Biochemist: The target is sex-regulated protein janus-A from Drosophila simulans.

Its sequence is: MNRFQLLSKGLRLIHKMSEEALAGVPLVHISPEGIFKYVMINVIDGGDASKAVIRGFADCTWHADIFEREEEVFKKLGLRAECPGGGRIEHNPDKKYLKVYGYSQGFGKADHAQTKRILATKYPDYTIEISDEGY

The starting nanobody, numbered sequentially along its chain, is: QVQLQESGGGLVQPGGSLRLSCAASGFTLSDGNTYWVRQAPGEGREWVSVITPRRGYKYYADSVKGRFTIARDNVKNTLYLLMDSLKSDDTAVYYCAAIGRNSSSDDTFDHWGQGTQVTVSS

Predicted structure:
């Protein structure tokens, strides 16, 4: 096996490891209740495959805080991250209810219809409303 | 009209304790996330703690974890911050703030108090 073939095999191993890391990234990680800011994140592996995920936390006061926290986690897994937009989520687990609305002034408005579809994978028994009001 | 009014600040020695209160009117604290935020002179605002609505999950900044306790009294519609083991780095104006259902659009809080001064000095 020549040096070029060894380099090609090393690249394939690195892409396979990042592909496996991407598959393990949860689609949804949001606070268990409340009204909080959220971002959509496109998580990208070494082969340029991507997954859209939803993140929102009561202990992040800015959309950028959410993205930066999660970007650091993804970088440690060998993944890249981009933020196409954000908003807010109301999460009421007692009523099995989610509302997706608003926007981030820094990142723009997320595609809330896409966010609803992703949230439904974790909350299939919820009523999930969206609002594009104010945009 | 929404009003958030903080009280309970003051001068305290290092290692001392204070309890801050935030009385709310025109807004029910259990309808949204409610926060303590602080600002030292010449610095930006730093998030301190948050309590979520009904179930009351509590989160703390690393700088205060183990020393501060957030609490909410839904009958009095009042938010509290119990501050123990105070350090000089805790000197700041402390604000209560809220994110509510009616806000739609930005990176700021919907409602703010006027602040109460905490000074930790030896």
């Amino acid at each position: 096996m020549n040096r070029f073939q060894l380099l090609s095999k090393g690249l394939r191993l690195i892409h396979k490891m990042s592909e496996e890391a991407l598959a393990g990234v949860p689609l949804v990680h949001i606070s268990p209740e409340g009204i909080f800011k959220y971002v959509m994140i496109n998580v990208i592996d070494g082969g340029d495959a991507s997954k859209a995920v939803i993140r929102g936390f009561a202990d992040c006061t800015w959309h950028a805080d959410i993205f930066e926290r999660e970007e650091e986690v993804f970088k440690k897994l060998g993944l890249r991250a981009e933020c196409p937009g954000g908003g807010r989520i109301e999460h009421n687990p007692d009523k099995k209810y989610l509302k997706v609305y608003g926007y981030s002034q820094g990142f723009g408005k997320a595609d809330h219809a896409q966010t609803k579809r992703i949230l439904a994978t974790k909350y299939p028994d919820y009523t999930i409303e969206i609002s594009d009001e104010g945009y | 009209q929404v009003q958030l009014q903080e009280s309970g600040g003051g001068l305290v020695q290092p290692g001392g304790s204070l309890r801050l209160s935030c009385a709310a009117s025109g807004f029910t604290l259990s309808d949204g996330n409610t926060y303590w935020v602080r600002q030292a002179p010449g610095e930006g605002r730093e998030w301190v703690s948050v309590i979520t609505p009904r179930r009351g999950y509590k989160y703390y900044a690393d700088s205060v974890k183990g020393r501060f306790t957030i609490a909410r009294d839904n009958v009095k519609n009042t938010l509290y911050l119990l501050m123990d083991s105070l350090k000089s780095d805790d000197t700041a104006v402390y604000y209560c703030a809220a994110i509510g259902r009616n806000s739609s659009s930005d990176d700021t809080f919907d409602h703010w108090g006027q602040g109460t001064q905490v000074t930790v000095s030896s």

Structural biologist: All the structures and binding effects here are computed predictions, not laboratory measurements.

Biochemist: If we make I99->D in the binder's CDR3, do we lose affinity?

Structural biologist: Yes, predicted affinity falls sharply. I99 rests against target I35, pairing two hydrophobic side chains, and with aspartate the binder has no reliable placement. Burying a charge there is probably too costly.

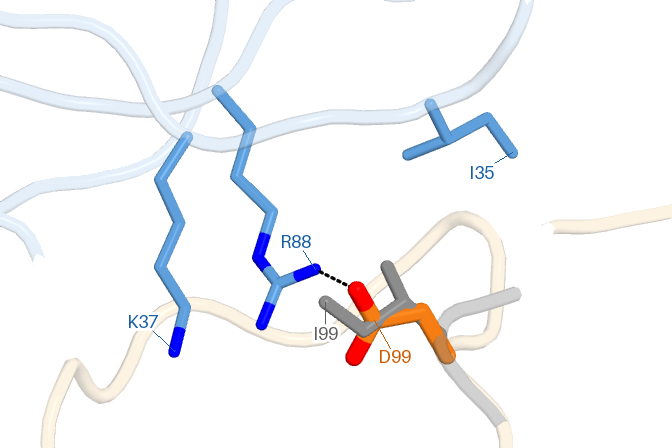
I99->D with target I35, K37 and R88, showing the old side chain in gray, the new one in orange and target residues in blue. Only one of the repeated predictions is pictured each time, with dashes for its possible hydrogen bonds; the discussion ignores those that don't recur across predictions.

Biochemist: If the S105->F variant were made, also in CDR3, would it lose grip on the target?

Structural biologist: No, its modelled grip stays about the same. Serine grazes target Y103, while phenylalanine lies against both Y103 and G134. Packing against target T61 and Q105 is reduced elsewhere, which may cancel the gain. Serine stays.

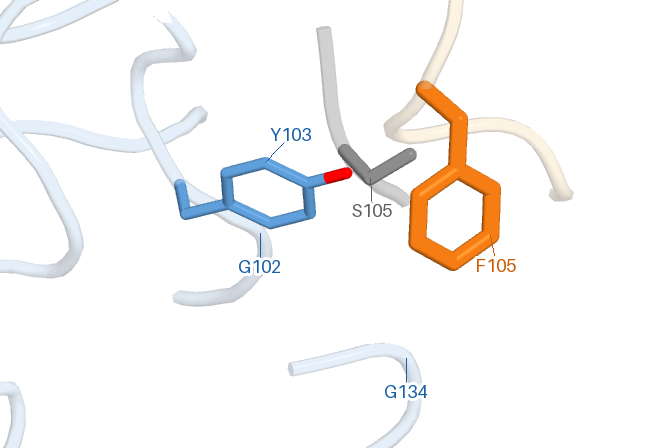
S105->F with target G102, Y103 and G134.

Biochemist: Evaluate the effect of Y57->H, in CDR2, on the binder's affinity.

Structural biologist: Predicted affinity decreases. Tyrosine covers target P32 and E33, but the smaller histidine reaches only P32. Binder Y35, W47 and V50 also lose packing at target T61 or A58, so the larger ring may help seat this whole face.

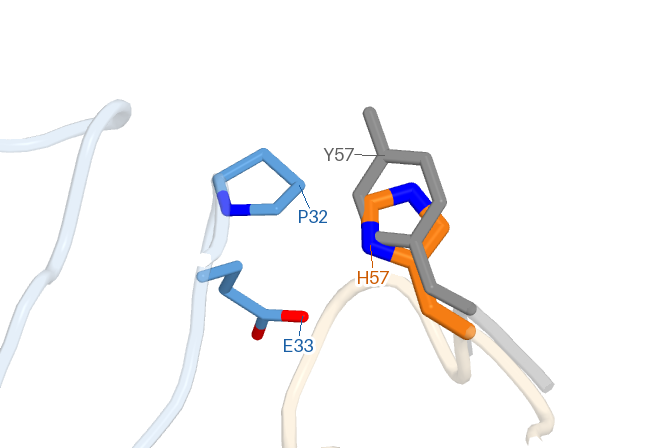
Y57->H with target P32 and E33.

Biochemist: Would the CDR2 variant Y59->K outcompete the running best for the target?

Structural biologist: No, it is predicted to lose. Tyrosine lies across target A58 and D59. Lysine forms a salt bridge with D59 but gives up A58, suggesting that a charge pair on a flexible side chain cannot replace the ring's broad contact.

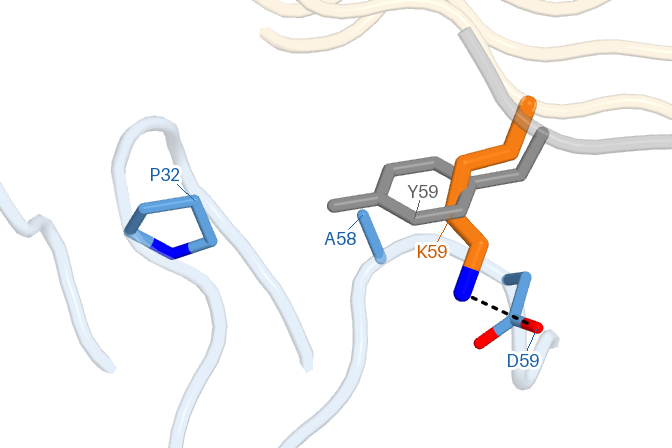
Y59->K with target P32, A58 and D59.

Biochemist: If we make N33->V in CDR1, do we lose affinity?

Structural biologist: Yes, computed affinity drops steeply. Asparagine hydrogen-bonds to the backbone of target I35, which valine's side chain cannot do. No dependable complex emerges with valine, so that bond may be an anchor.

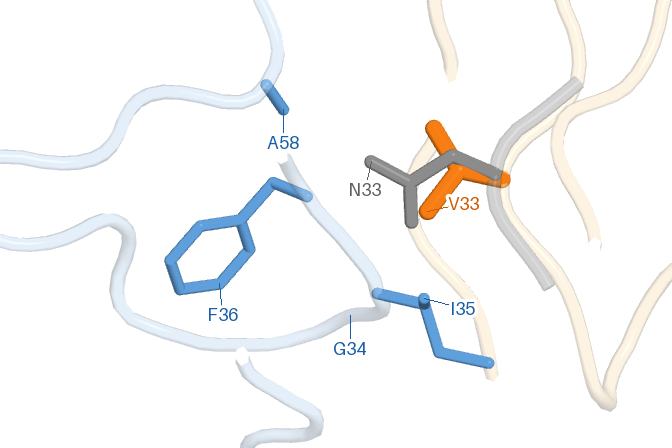
N33->V with target G34, I35, F36 and A58.

Biochemist: If the CDR3 variant F109->P were made, would it lose grip?

Structural biologist: Yes, its grip is expected to loosen. Phenylalanine presses against target T61, which proline only skims. Binder Y35 and W47 lose their contact with T61 too, and binder V50 leaves target A58. Both the missing aromatic ring and proline's constrained backbone could contribute.

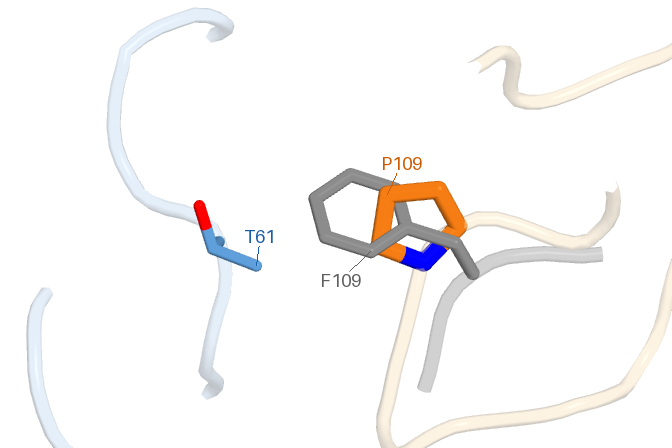
F109->P with target T61.

Biochemist: Evaluate the effect of S105->D on the binder's affinity.

Structural biologist: No discernible effect is predicted. Where serine just brushes target Y103, aspartate makes a salt bridge with target R88, bonds to the backbones of R88 and Y103, and meets G87 and G102. The cost of stripping water from the carboxylate may offset all this. The swap is not kept.

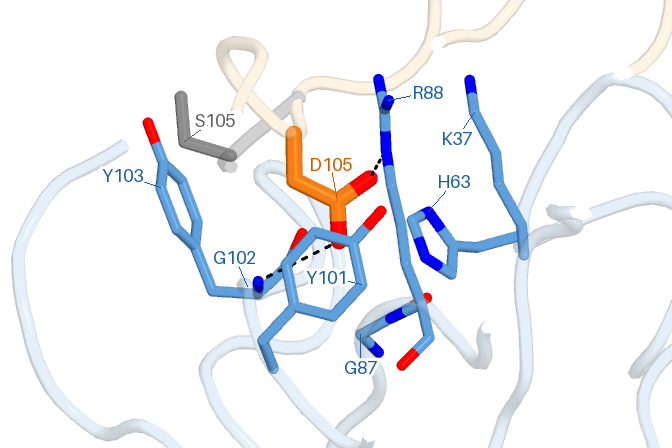
S105->D with target residues including G87, R88, G102 and Y103.

Biochemist: Would P53->V, in CDR2, outcompete the running best?

Structural biologist: No, it is predicted to lose by a wide margin. Proline fits against target G34, and the valine variant finds no convincing binding position. Glycine allows a close approach, which may require proline's compact ring or the loop shape it imposes.

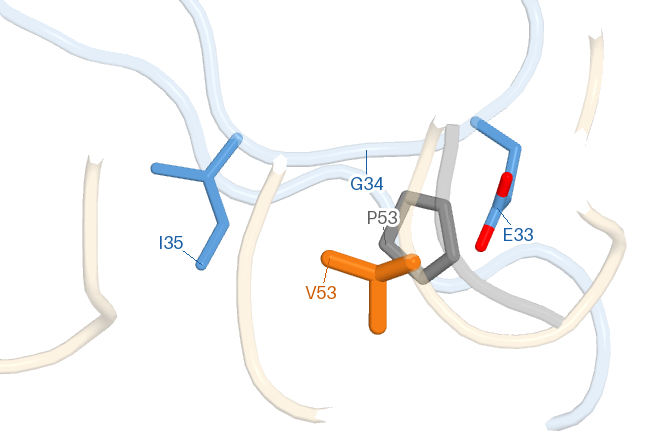
P53->V with target E33, G34 and I35.

Biochemist: If we make S103->V in CDR3, do we lose affinity?

Structural biologist: No, we gain predicted affinity, and this variant replaces the starting design as the running best. Serine has only glancing contact with target R88 and Y101, and valine has equally faint contact with target Y101 and E133. The contacts do not explain the gain, though a branched side chain might steady the loop.

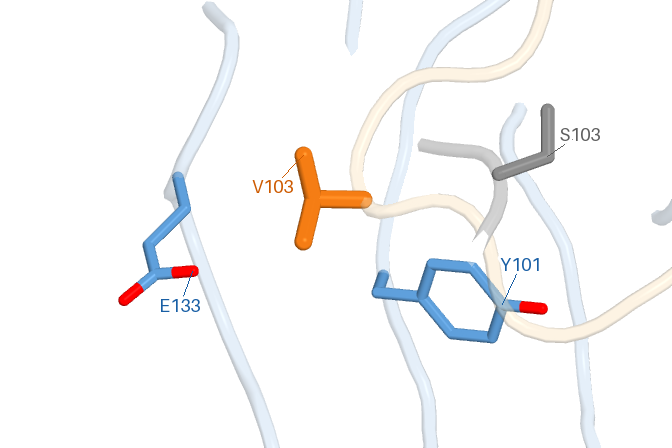
S103->V with target Y101 and E133, the old binder overlaid on the new pose.

Biochemist: If T108->D were added in CDR3, would the binder lose grip?

Structural biologist: Yes, its modelled grip loosens. Either residue lies against target W62 and bonds through its backbone to target K37, and binder R54 even gains a salt bridge to target E33. No lost contact accounts for the result, but a carboxylate may suit the tryptophan's surface less well than threonine does.

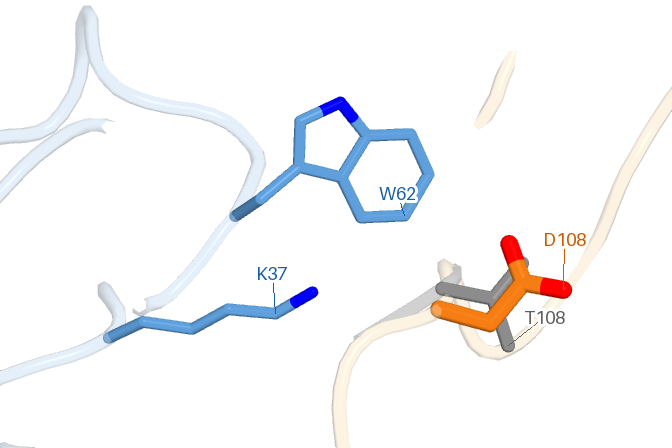
T108->D with target K37 and W62.

Biochemist: Evaluate the effect of G32->L, in CDR1, on affinity.

Structural biologist: Computed affinity decreases. Leucine, like glycine, hardly reaches target I35, so the bulk buys no local packing. Binder P53 loses contact with target E33, although other contacts appear, including a salt bridge from binder D106 to target K37. The loop may need glycine's backbone freedom.

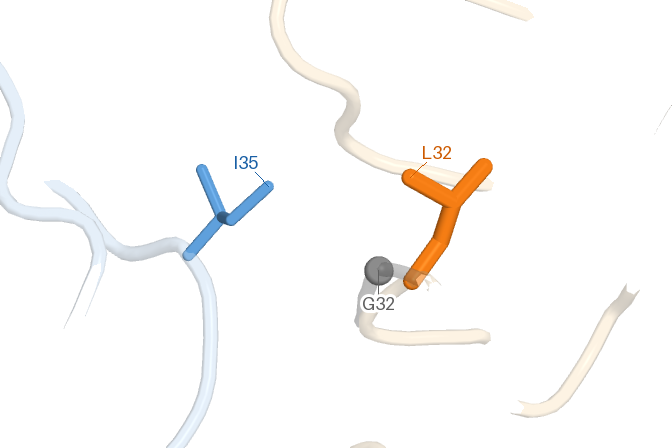
G32->L with target I35.

Biochemist: Would the CDR3 variant N102->Y outcompete the running best?

Structural biologist: No, it is expected to lose. Asparagine lightly touches target R88 and Y101, whereas tyrosine finds no lasting partner. Next door, binder R101 loses its packing against target E90 and comes near the like-charged target K95, while binder T108 leaves target W62. The large ring seems to disturb the loop.

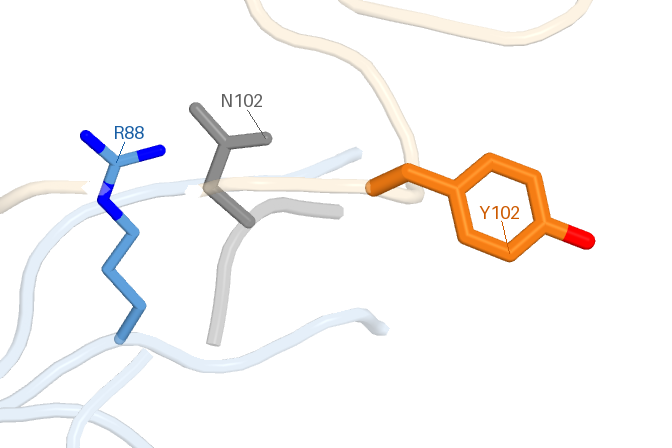
N102->Y with target R88.

Biochemist: If we make F109->R in the binder, do we lose affinity?

Structural biologist: Yes, predicted affinity falls a long way. Phenylalanine sits against target T61, and with arginine the complex cannot be placed with confidence. Together with the proline trial, this suggests that the position favors a large, uncharged ring.

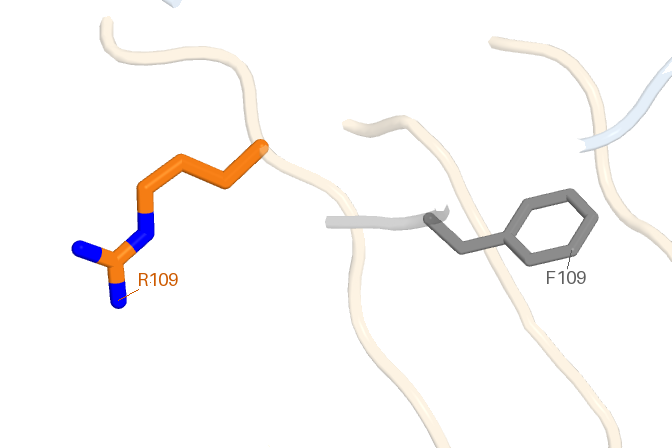
F109->R, with the old binder overlaid on the new pose and no target residue near enough to draw.

Biochemist: If the CDR1 variant D31->I were made, would it lose grip?

Structural biologist: No, its computed grip is much the same. Aspartate only grazes target I35, and isoleucine has no consistent contact, as might be expected at the rim of an interface. Binder I99 shifts from target I35 to K37 and R88, and packing at target A58 thins, with no net benefit. Aspartate stays.

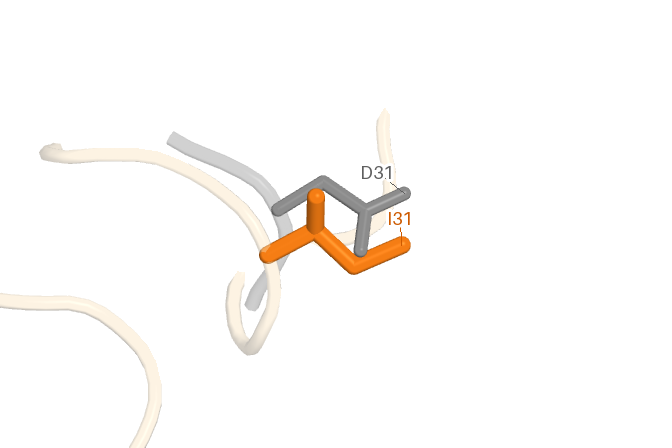
D31->I, with no target residue near enough to draw.

Biochemist: Evaluate the effect of Y35->H, in CDR1, on affinity.

Structural biologist: Predicted affinity increases, so the running best now carries Y35->H/S103->V. Tyrosine hydrogen-bonds to the backbone of target A58. Histidine gives up that bond and scarcely meets A58, while binder N33 gains contact with target G34. Perhaps the smaller ring lets CDR1 settle better, but that new contact also appears in unsuccessful variants, so it cannot be the whole explanation.

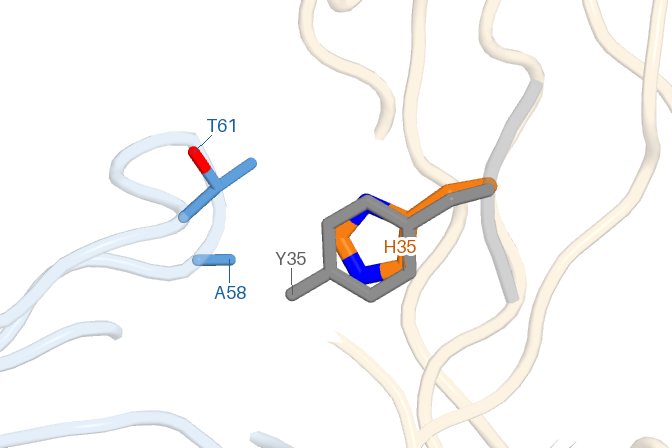
Y35->H with target A58 and T61.

Biochemist: On this background, would T108->D outcompete the running best?

Structural biologist: No, it is again predicted to lose. Threonine now nestles against target T61 and W62, and aspartate trades both for a backbone hydrogen bond to target K37. Binder S105 and D106 gain hydrogen bonds, but N33, P53 and Y59 each lose some packing. Both trials suggest that a negative charge is unwelcome here.

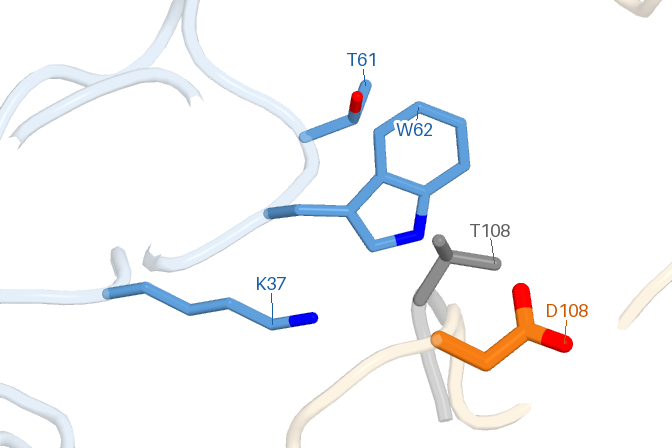
T108->D with target K37, T61 and W62.

Biochemist: If we make G100->S in CDR3, do we lose affinity?

Structural biologist: No, we gain a little predicted affinity, and the swap is carried forward. Glycine's backbone bonds to target Y101, while serine makes only light contact with target I35, R88 and Y101. New hydrogen bonds form farther along: binder N102 to target K99, the binder's V103 backbone to target R88, and binder S104 to the target's E133 backbone. Serine may favor a loop shape that presents those neighbors better.

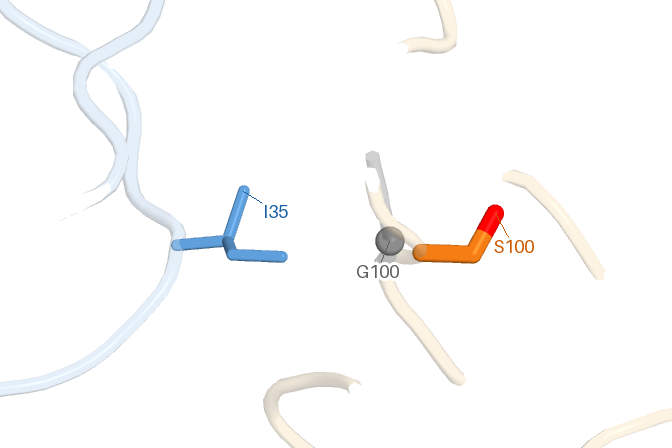
G100->S with target I35.

Biochemist: If S105->D were made in this version of CDR3, would the binder lose grip?

Structural biologist: Yes, its predicted grip loosens. Serine bonds through its backbone to target R88. Aspartate makes salt bridges with target K37 and R88 and hydrogen bonds with H63 and Y103. However, binder R101 loses packing against target I35 and E90, and binder N102 loses its bond to target K99. A swap that was neutral earlier now seems to pull the loop away from other useful contacts.

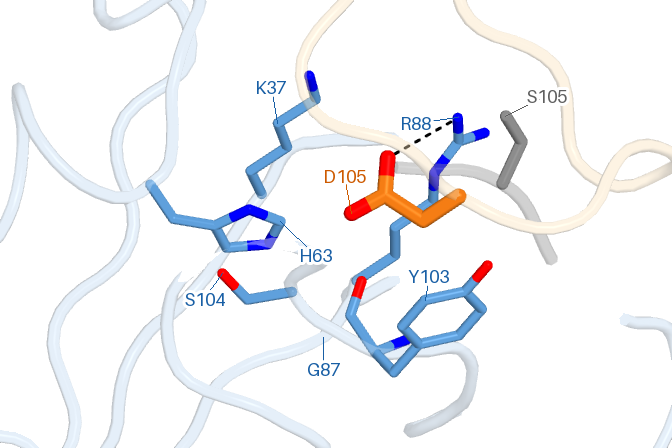
S105->D with target residues including K37, H63, R88 and Y103.

Biochemist: Evaluate the effect of D106->S, in CDR3, on affinity.

Structural biologist: There is no discernible effect on computed affinity. Aspartate hydrogen-bonds to target H63 and the Q105 backbone, bonds through its own backbone to target K37, and lies along target Y103, S104 and Q105. Serine keeps the packing against Y103 and Q105 and hydrogen-bonds to Q105, so the charge appears dispensable. The running best is unchanged.

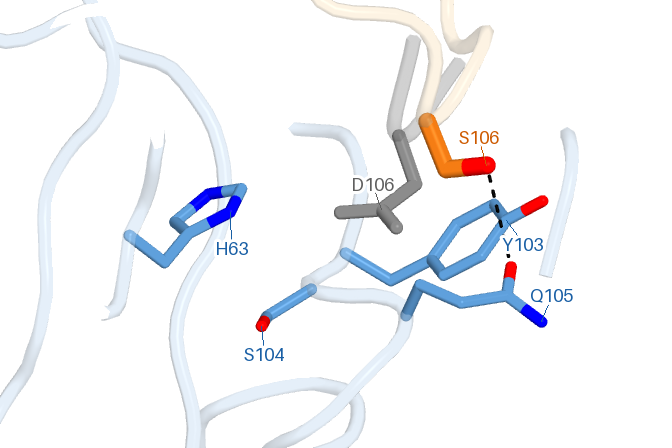
D106->S with target H63, Y103, S104 and Q105.

Biochemist: Which design is best overall?

Structural biologist: The one carrying Y35->H/G100->S/S103->V. It is predicted to bind far better than the starting nanobody, with a confidently modelled interface.

Its sequence is: QVQLQESGGGLVQPGGSLRLSCAASGFTLSDGNTHWVRQAPGEGREWVSVITPRRGYKYYADSVKGRFTIARDNVKNTLYLLMDSLKSDDTAVYYCAAISRNVSSDDTFDHWGQGTQVTVSS

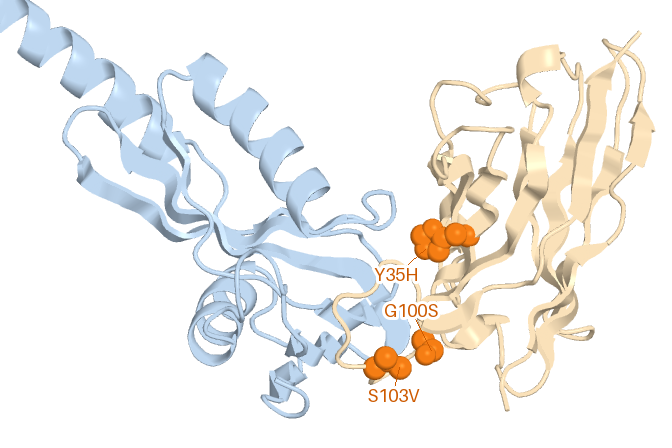
The final complex, with the target in pale blue, the binder in pale orange and the side chains that differ from the start as orange spheres.

Biochemist: What does this target want from a binder?

Structural biologist: The predictions favor a close fit around target G34 and I35. On the binder, that means a hydrogen-bonding asparagine at 33, a compact proline at 53 and a hydrophobic isoleucine at 99. They also favor aromatic rings at binder 57, 59 and 109, covering target P32, A58, D59 and T61, and an uncharged threonine at 108 beside target W62.

Salt bridges link binder R54 and R55 to target D94, binder R101 to target E90, and binder D110 to target R88, though no trial tests them directly. The predicted gains come from modest changes where the new residue has little direct contact: histidine at binder 35, valine at 103 and, slightly, serine at 100.

The predictions argue against putting charge into the packing positions, as with binder K59, D99, D108 or R109, and against bulk at binder 32 or 102. Binder 31 and 106 tolerate the swaps tried. At 105 they favor leaving serine, since the extra contacts made by phenylalanine or aspartate bring no predicted gain, and aspartate can cost contacts elsewhere in the loop.